# Mutating a nanobody against a halobacterial helix-turn-helix protein

The target was an HTH iclR-type domain-containing protein from Halobacteria, possibly a single domain of it. Its site was an acidic patch of loops, bordered by helix and strand.

Target sequence: MSETARQLSPCTRAQRDDELGCNPGQIIELLSDDDARAVFLSADEPTTVRELAAEHDLPLSTAYRKVDRLHESGLLTNLNRQSGETPAIYVRSADHVSVTYDEPIRIECVRNGKTLYCEH

Starting nanobody (VHH): QVQLVESGGGLVQAGGSLRLSCAASGITVSKYSMAWYRQDPGKQRALVARILVKGYTNYDDSVKGRFTISRDNAKNTVHLQMNSLKPEDTAVYYCNAQNFREAENYWGQGTQVTVSS

In silico complex, binder last:
């Protein structure tokens, strides 16, 4: 496969923590937010914040905030950050997200058959 | 084997029009982010126009209202309609196909566009 496959690491937060860092509570919170969840689900193909706002009838500022939180949590990936091109292009980082309510709470994120677990 | 072949470039007077075509083989254009980039001597390629899989388009500010990117899925081609051409539009134009999720990135060989004053 390509050396850039790790750019789409599901459920890992933006590079503020170690590579295994994740926040299960933030992910659950975002997916329980109707607007953030709709944005995540509709980003199944590369898209922009403006298009997400239009698609979901959201104020642009709201769409930016939801996308920013989803990106920070690792649920969305910024595909063209390195190029410096505008507008930023996003896609969801996982094909499937599963939550197991157990101790600890476990989030399972699947991308291209590869699974990452996010646990407390 | 993926191949992108550009055509339609050439010499045109300022104010004129050109239509660039990019014929694709080995990929289906409807499943890729398709784009046109330009390259000036000694510079990196710069995005001119892009059409995403969902059909959303994006243009560099310098070409908005003058250039239109479109996709013909039946012919597996992508076009750049270039109207109201200016001498500063002179460059080599490249067709690009990109699958952001799979990190696939393909380029054509380029076609020269020259706009004379």

Residues are numbered sequentially along each chain, without an antibody numbering scheme. Every structure, and every gain, loss or neutral effect, was a computational estimate rather than a measurement. Each mutant was built on and compared with the incumbent, the best design up to that point.

## 1. Position 102

When E to Q at position 102 was introduced into the starting nanobody, predicted binding held steady. The CDR3 glutamate had hydrogen-bonded to target N112, whereas glutamine found no lasting partner. That bond seemed dispensable, and the incumbent stayed.

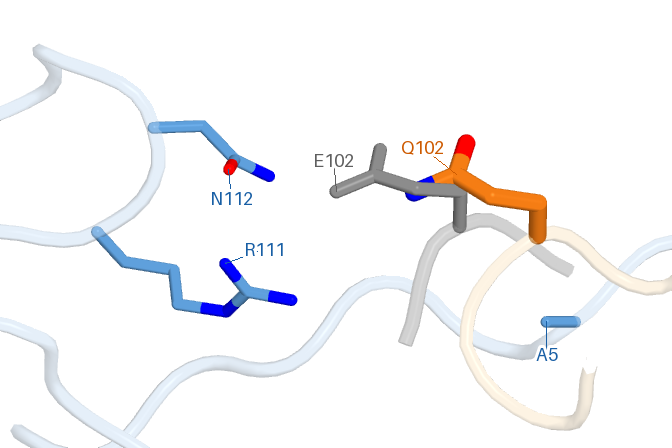
E to Q at position 102 near target R111 and N112, with the old side chain gray, the new one orange and target residues blue. Each close-up shows one of several predicted models, with close polar atoms joined by dashes; the description keeps to bonds found in a majority of the models.

## 2. Position 56

Taken on its own, Y to K at position 56 was predicted to disfavor binding. The CDR2 tyrosine had rested against target E51. Lysine might have paired with that acid, but the mutant could not be placed reliably, leaving the cause unclear.

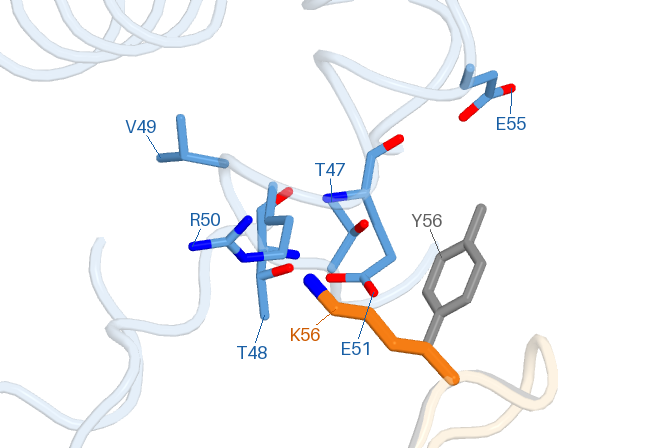
Y to K at position 56, overlaid on the earlier pose, near target T47, E51 and E55.

## 3. Position 58

With N to D at position 58 in place, modelled binding was weaker than the incumbent's. Asparagine had lain against target P87, and the aspartate mutant had no trustworthy pose. Extra negative charge may have been unwelcome near target E85.

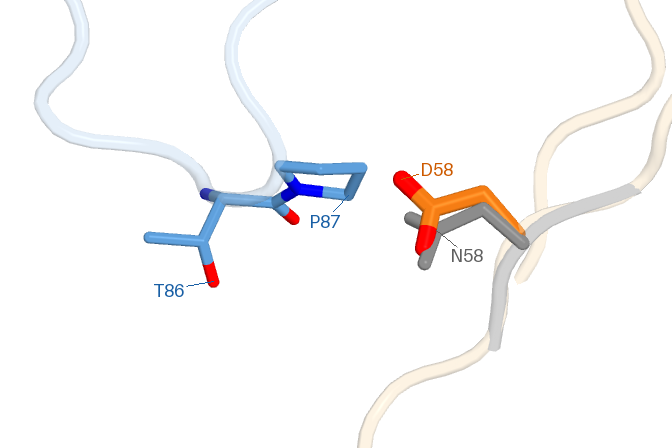
N to D at position 58, overlaid on the earlier pose, beside target T86 and P87.

## 4. Position 52

Carrying L to I at position 52, the binder was predicted to be impaired. The CDR2 leucine had touched target T47. Isoleucine is similarly hydrophobic but branches nearer the backbone, so shape may have mattered, though no dependable pose emerged to show it.

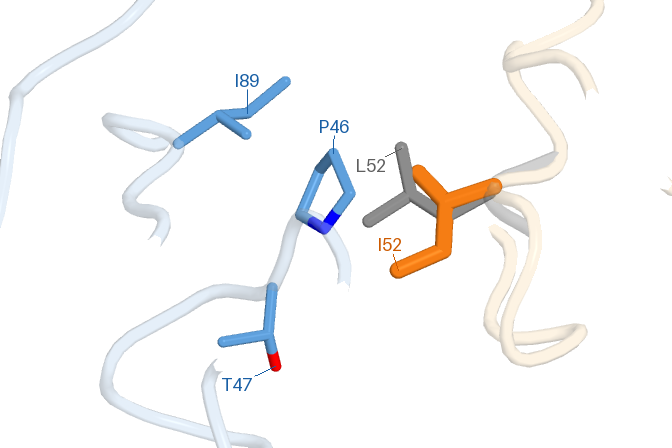
L to I at position 52, overlaid on the earlier pose, near target P46, T47 and I89.

## 5. Positions 56 and 58

Following Y to I at position 56 and N to T at position 58, the nanobody was predicted to bind far more strongly. Isoleucine kept the contact with target E51 and added T47, while threonine stayed against target P87. Binder L52 also reached target I89. Compact side chains may have seated CDR2 better, though this mutant could not apportion the credit. It became the incumbent.

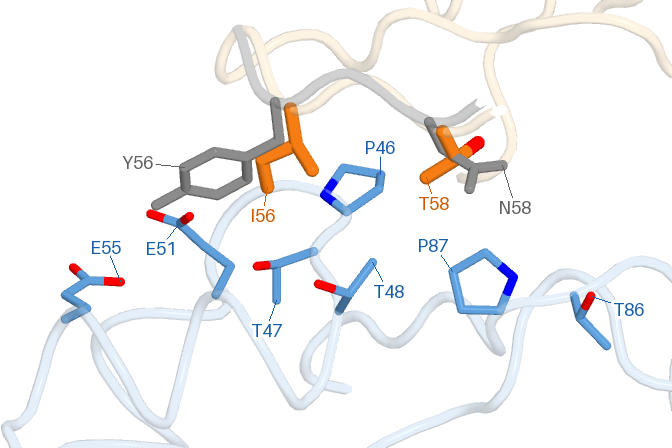
Y to I at position 56 and N to T at position 58, with target T47, E51 and P87.

## 6. Position 56

When I to A at position 56 was introduced, computed binding improved. Alanine gave up target T47 but still touched E51, now also hydrogen-bonding to it through the binder's backbone. The pose shifted, bringing binder T58 into a hydrogen bond with target E85 and binder L52 against target P46. Removing bulk probably let the loop settle closer, and A56 was carried forward.

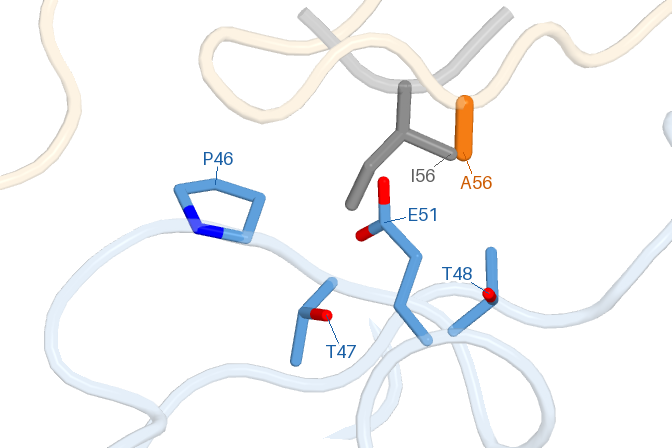
I to A at position 56, with target P46, T47 and E51.

## 7. Positions 58 and 100

Taken together, T to D at position 58 and F to Y at position 100 were predicted to disfavor binding. Threonine had engaged target E85, T86, P87 and I89; in the shifted pose, aspartate kept only I89. Binder R50 also lost its salt bridge to target E85. In CDR3, tyrosine preserved phenylalanine's contacts with target P46 and L79 and added a backbone hydrogen bond to E45. Aspartate was therefore the likelier culprit, though it was not isolated here.

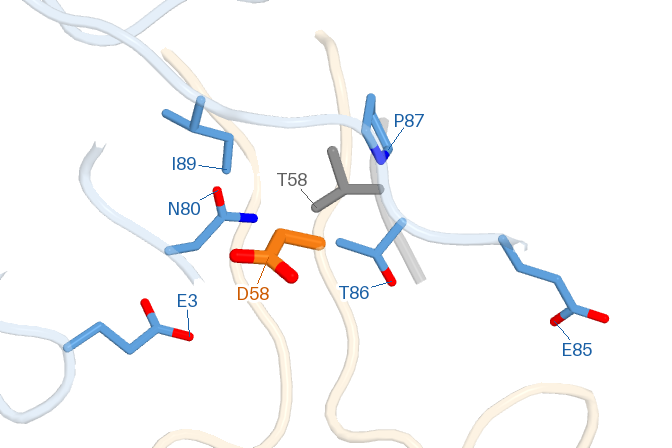
T to D at position 58, with target E85, T86, P87 and I89.

## 8. Positions 59 and 101

With Y to R at position 59 and R to V at position 101, predicted binding was far weaker than the incumbent's. The pose moved, and position 59 in CDR2 lost its main-chain hydrogen bond with target T86. In CDR3, arginine had lain against target D44 and bonded to its backbone, whereas valine only grazed target R6. Either loss could have contributed.

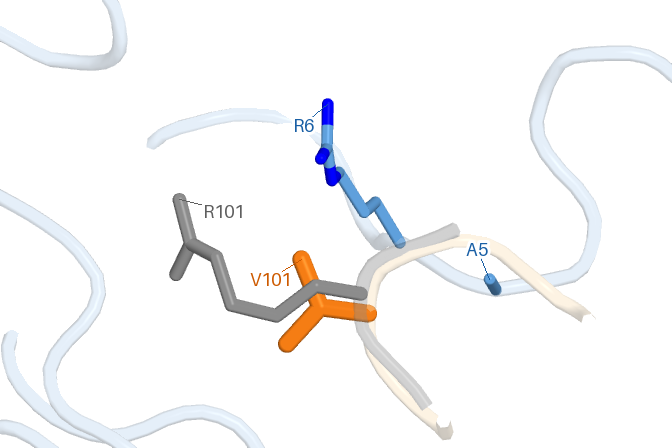
R to V at position 101, with the old binder overlaid on the new pose, near target A5 and R6.

## 9. Position 101

Carrying R to S at position 101, the binder was severely impaired in modelled binding. Serine lost the hold on target D44 and merely brushed N112, while binder T58 let go of target E85 and T86. Removing arginine was thus enough for a large decline, suggesting that this acidic edge needed its reach and positive charge.

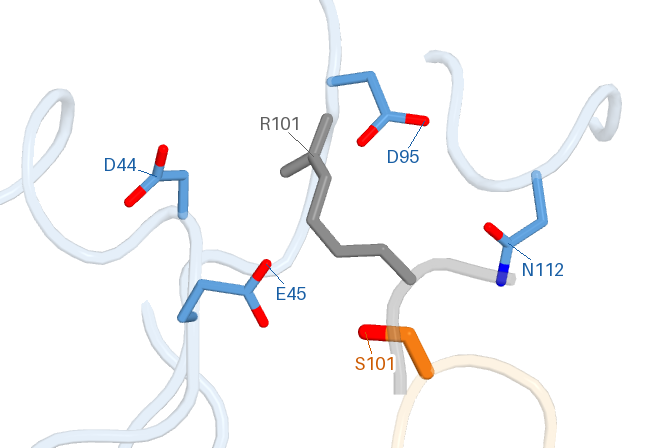
R to S at position 101, with target D44, E45 and N112.

## 10. Position 99

Following N to S at position 99, the nanobody was expected to bind more strongly. The CDR3 asparagine had made no lasting contact, but serine hydrogen-bonded to target E45, its short hydroxyl group apparently well placed for that acid. Binder K54 also came against target E51, and binder D61 against target G84. This mutant became the incumbent.

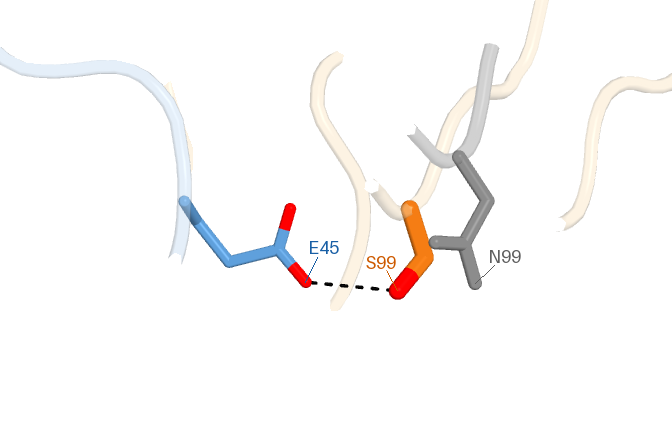
N to S at position 99, beside target E45.

## 11. Position 33

When S to Y at position 33 was introduced, predicted binding declined. The CDR1 serine had made no steady contact. Tyrosine reached target P46, but binder L52 lost that same proline and binder R50 lost its packing against target E85 and I89. The ring seemed to gain its contact at CDR2's expense.

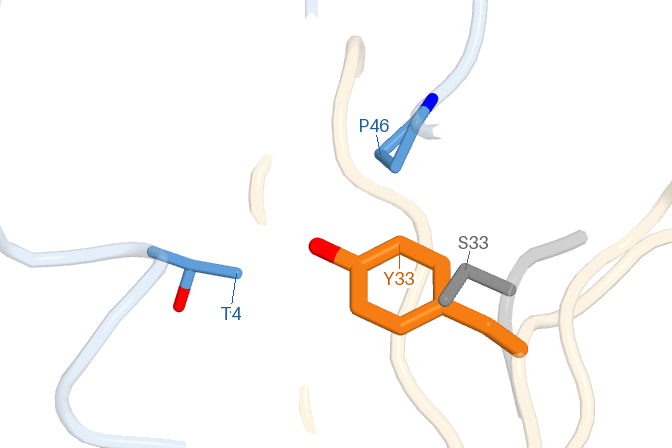
S to Y at position 33, near target T4 and P46.

## 12. Position 58

On its own, T to N at position 58, a return to the starting residue, was predicted to disfavor binding. Threonine had hydrogen-bonded to target E85 and nestled against T86 and P87; asparagine touched only I89. Binder Y59's main-chain bond with target T86 also went. This isolated threonine's value in the incumbent, probably its combination of hydroxyl and compact branched shape.

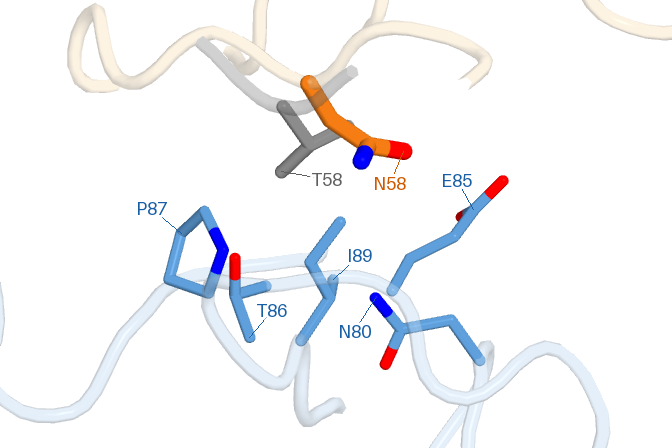
T to N at position 58, with target E85, T86, P87 and I89.

## 13. Positions 59 and 102

With Y to S at position 59 and E to L at position 102, computed binding was about the same as the incumbent's. Serine preserved the main-chain bond with target T86, which evidently needed no aromatic ring. Leucine, like glutamate, only skimmed target E45. Neither mutation was kept.

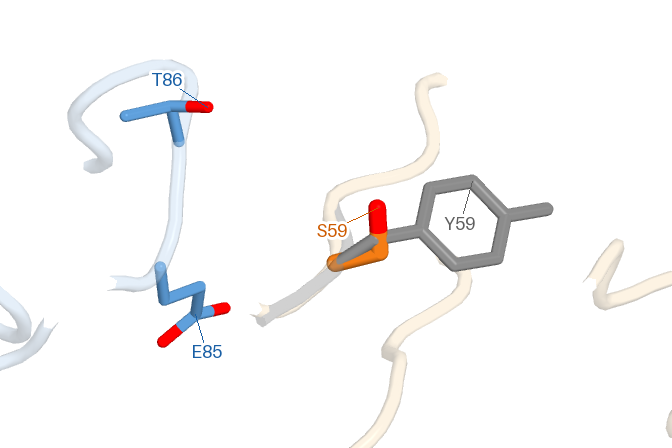
Y to S at position 59, beside target E85 and T86.

## 14. Positions 50 and 52

Carrying R to K at position 50 and L to N at position 52, the binder was predicted to be greatly impaired. In CDR2, arginine had formed a salt bridge with target E85, and leucine had covered target P46, T47 and I89. The mutant docked differently, with lysine pairing with target E51 and asparagine bonding to target E45. These polar contacts apparently could not replace the original bridge and hydrophobic packing.

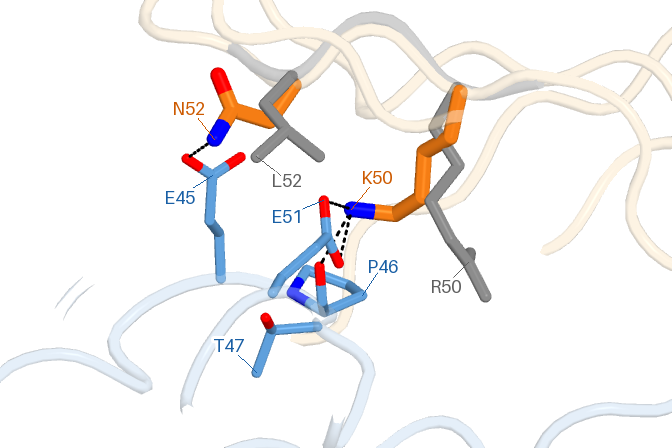
R to K at position 50 and L to N at position 52, with the old binder overlaid on the new pose, near target E45, P46, T47 and E51.

## 15. Position 57

Following T to D at position 57, the nanobody was predicted to bind about as strongly as before. Both residues made only glancing contact with target P87, so this CDR2 position probably lay too far out for charge to matter. The incumbent stood.

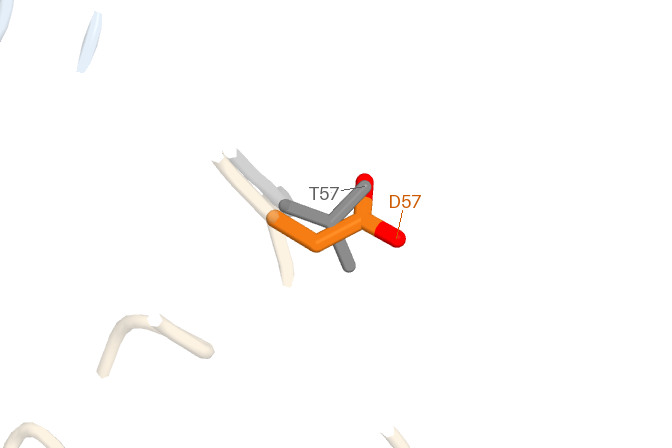
T to D at position 57, with no target residue close enough to be drawn.

## 16. Position 50

When R to K at position 50 was introduced alone, modelled binding declined. Arginine had bridged to target E85 and leaned on I89, while lysine held no stable contact. Binder L47 and Y59 also lost target E85 and T86, respectively. Charge alone did not suffice; arginine's longer reach and flat guanidinium group probably mattered.

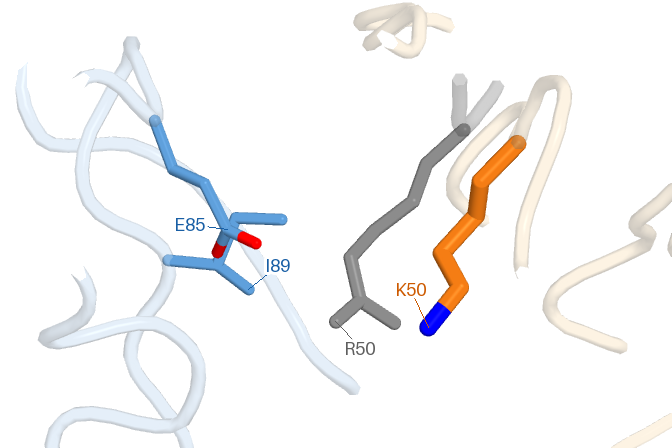
R to K at position 50, with target E85 and I89.

## 17. Position 54

Taken alone, K to N at position 54 was predicted to disfavor binding strongly. The CDR2 lysine had bonded to the backbone of target S42, lain along E51 and formed a salt bridge with E55. Shorter, neutral asparagine did none of this. The pose shifted and binder G55 and A56 lost their backbone bonds to target E51, suggesting that lysine anchored the turn.

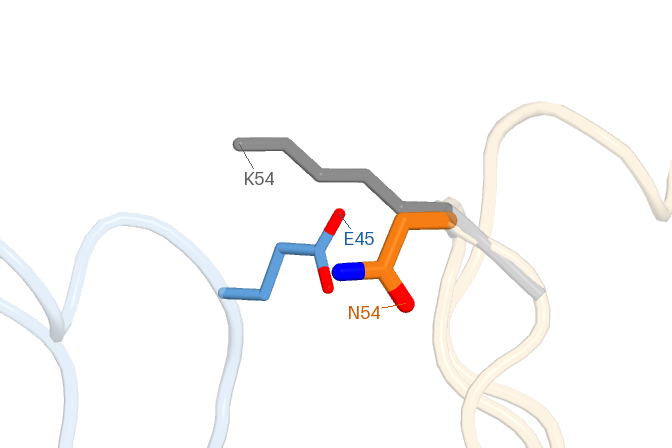
K to N at position 54, with the old binder overlaid on the new pose, near target E45.

## 18. Positions 33 and 99

With S to A at position 33 and S to M at position 99, predicted binding was far weaker than the incumbent's, and no reliable pose emerged. Binder S33 had lacked a steady partner, whereas S99 had bonded to target E45. Bulkier methionine has no hydroxyl to offer, making it the likelier cause, but the mutations were not separated.

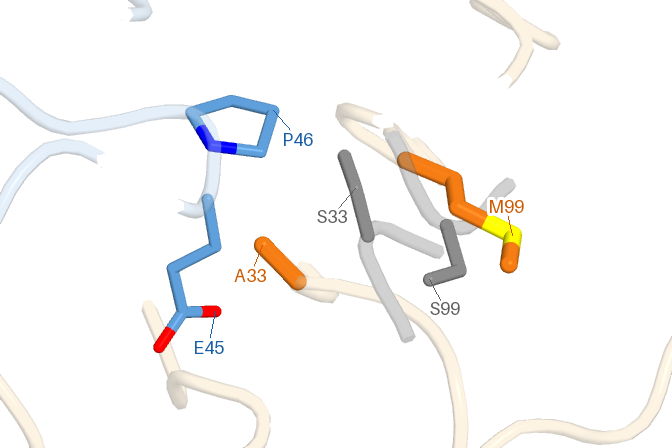
S to A at position 33 and S to M at position 99, near target E45 and P46.

## What the predictions favored

The best design was mutant 10, carrying Y to A at position 56, N to T at position 58 and N to S at position 99. It was predicted to bind far better than the starting nanobody, with a confidently modelled interface.

Final sequence: QVQLVESGGGLVQAGGSLRLSCAASGITVSKYSMAWYRQDPGKQRALVARILVKGATTYDDSVKGRFTISRDNAKNTVHLQMNSLKPEDTAVYYCNAQSFREAENYWGQGTQVTVSS

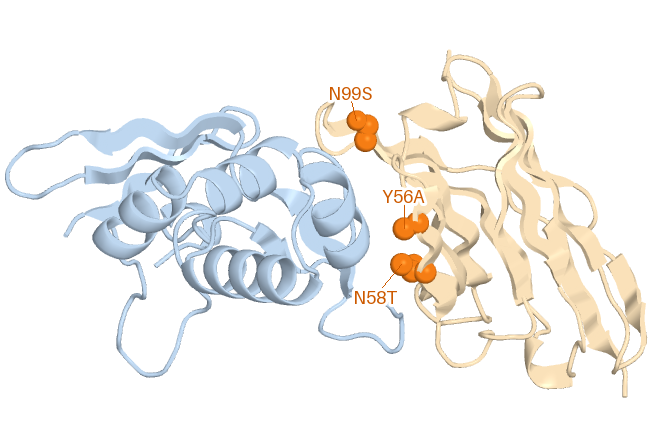
The final complex, with the target pale blue, the binder pale orange and side chains differing from the start as orange spheres.

The predictions favored an interface carried mainly by CDR2 and CDR3, with long basic side chains meeting the target's acids: binder R50 at target E85, K54 at E55 and R101 at D44. Between them, binder L52 covered target P46, T47 and I89, and binder F100 covered target P46, L79 and V91.

Close approaches favored small residues: alanine at binder position 56, whose backbone reached target E51, threonine at 58 for target E85, and serine at 99 for target E45. Binder positions 57 and 102 tolerated the changes tried, and 59 accepted serine.

The predictions argued against shortening the basic anchors, even from arginine to lysine at 50. They also disfavored replacing leucine at 52, placing lysine at 56, using aspartate or asparagine at 58, and adding an aromatic ring at 33.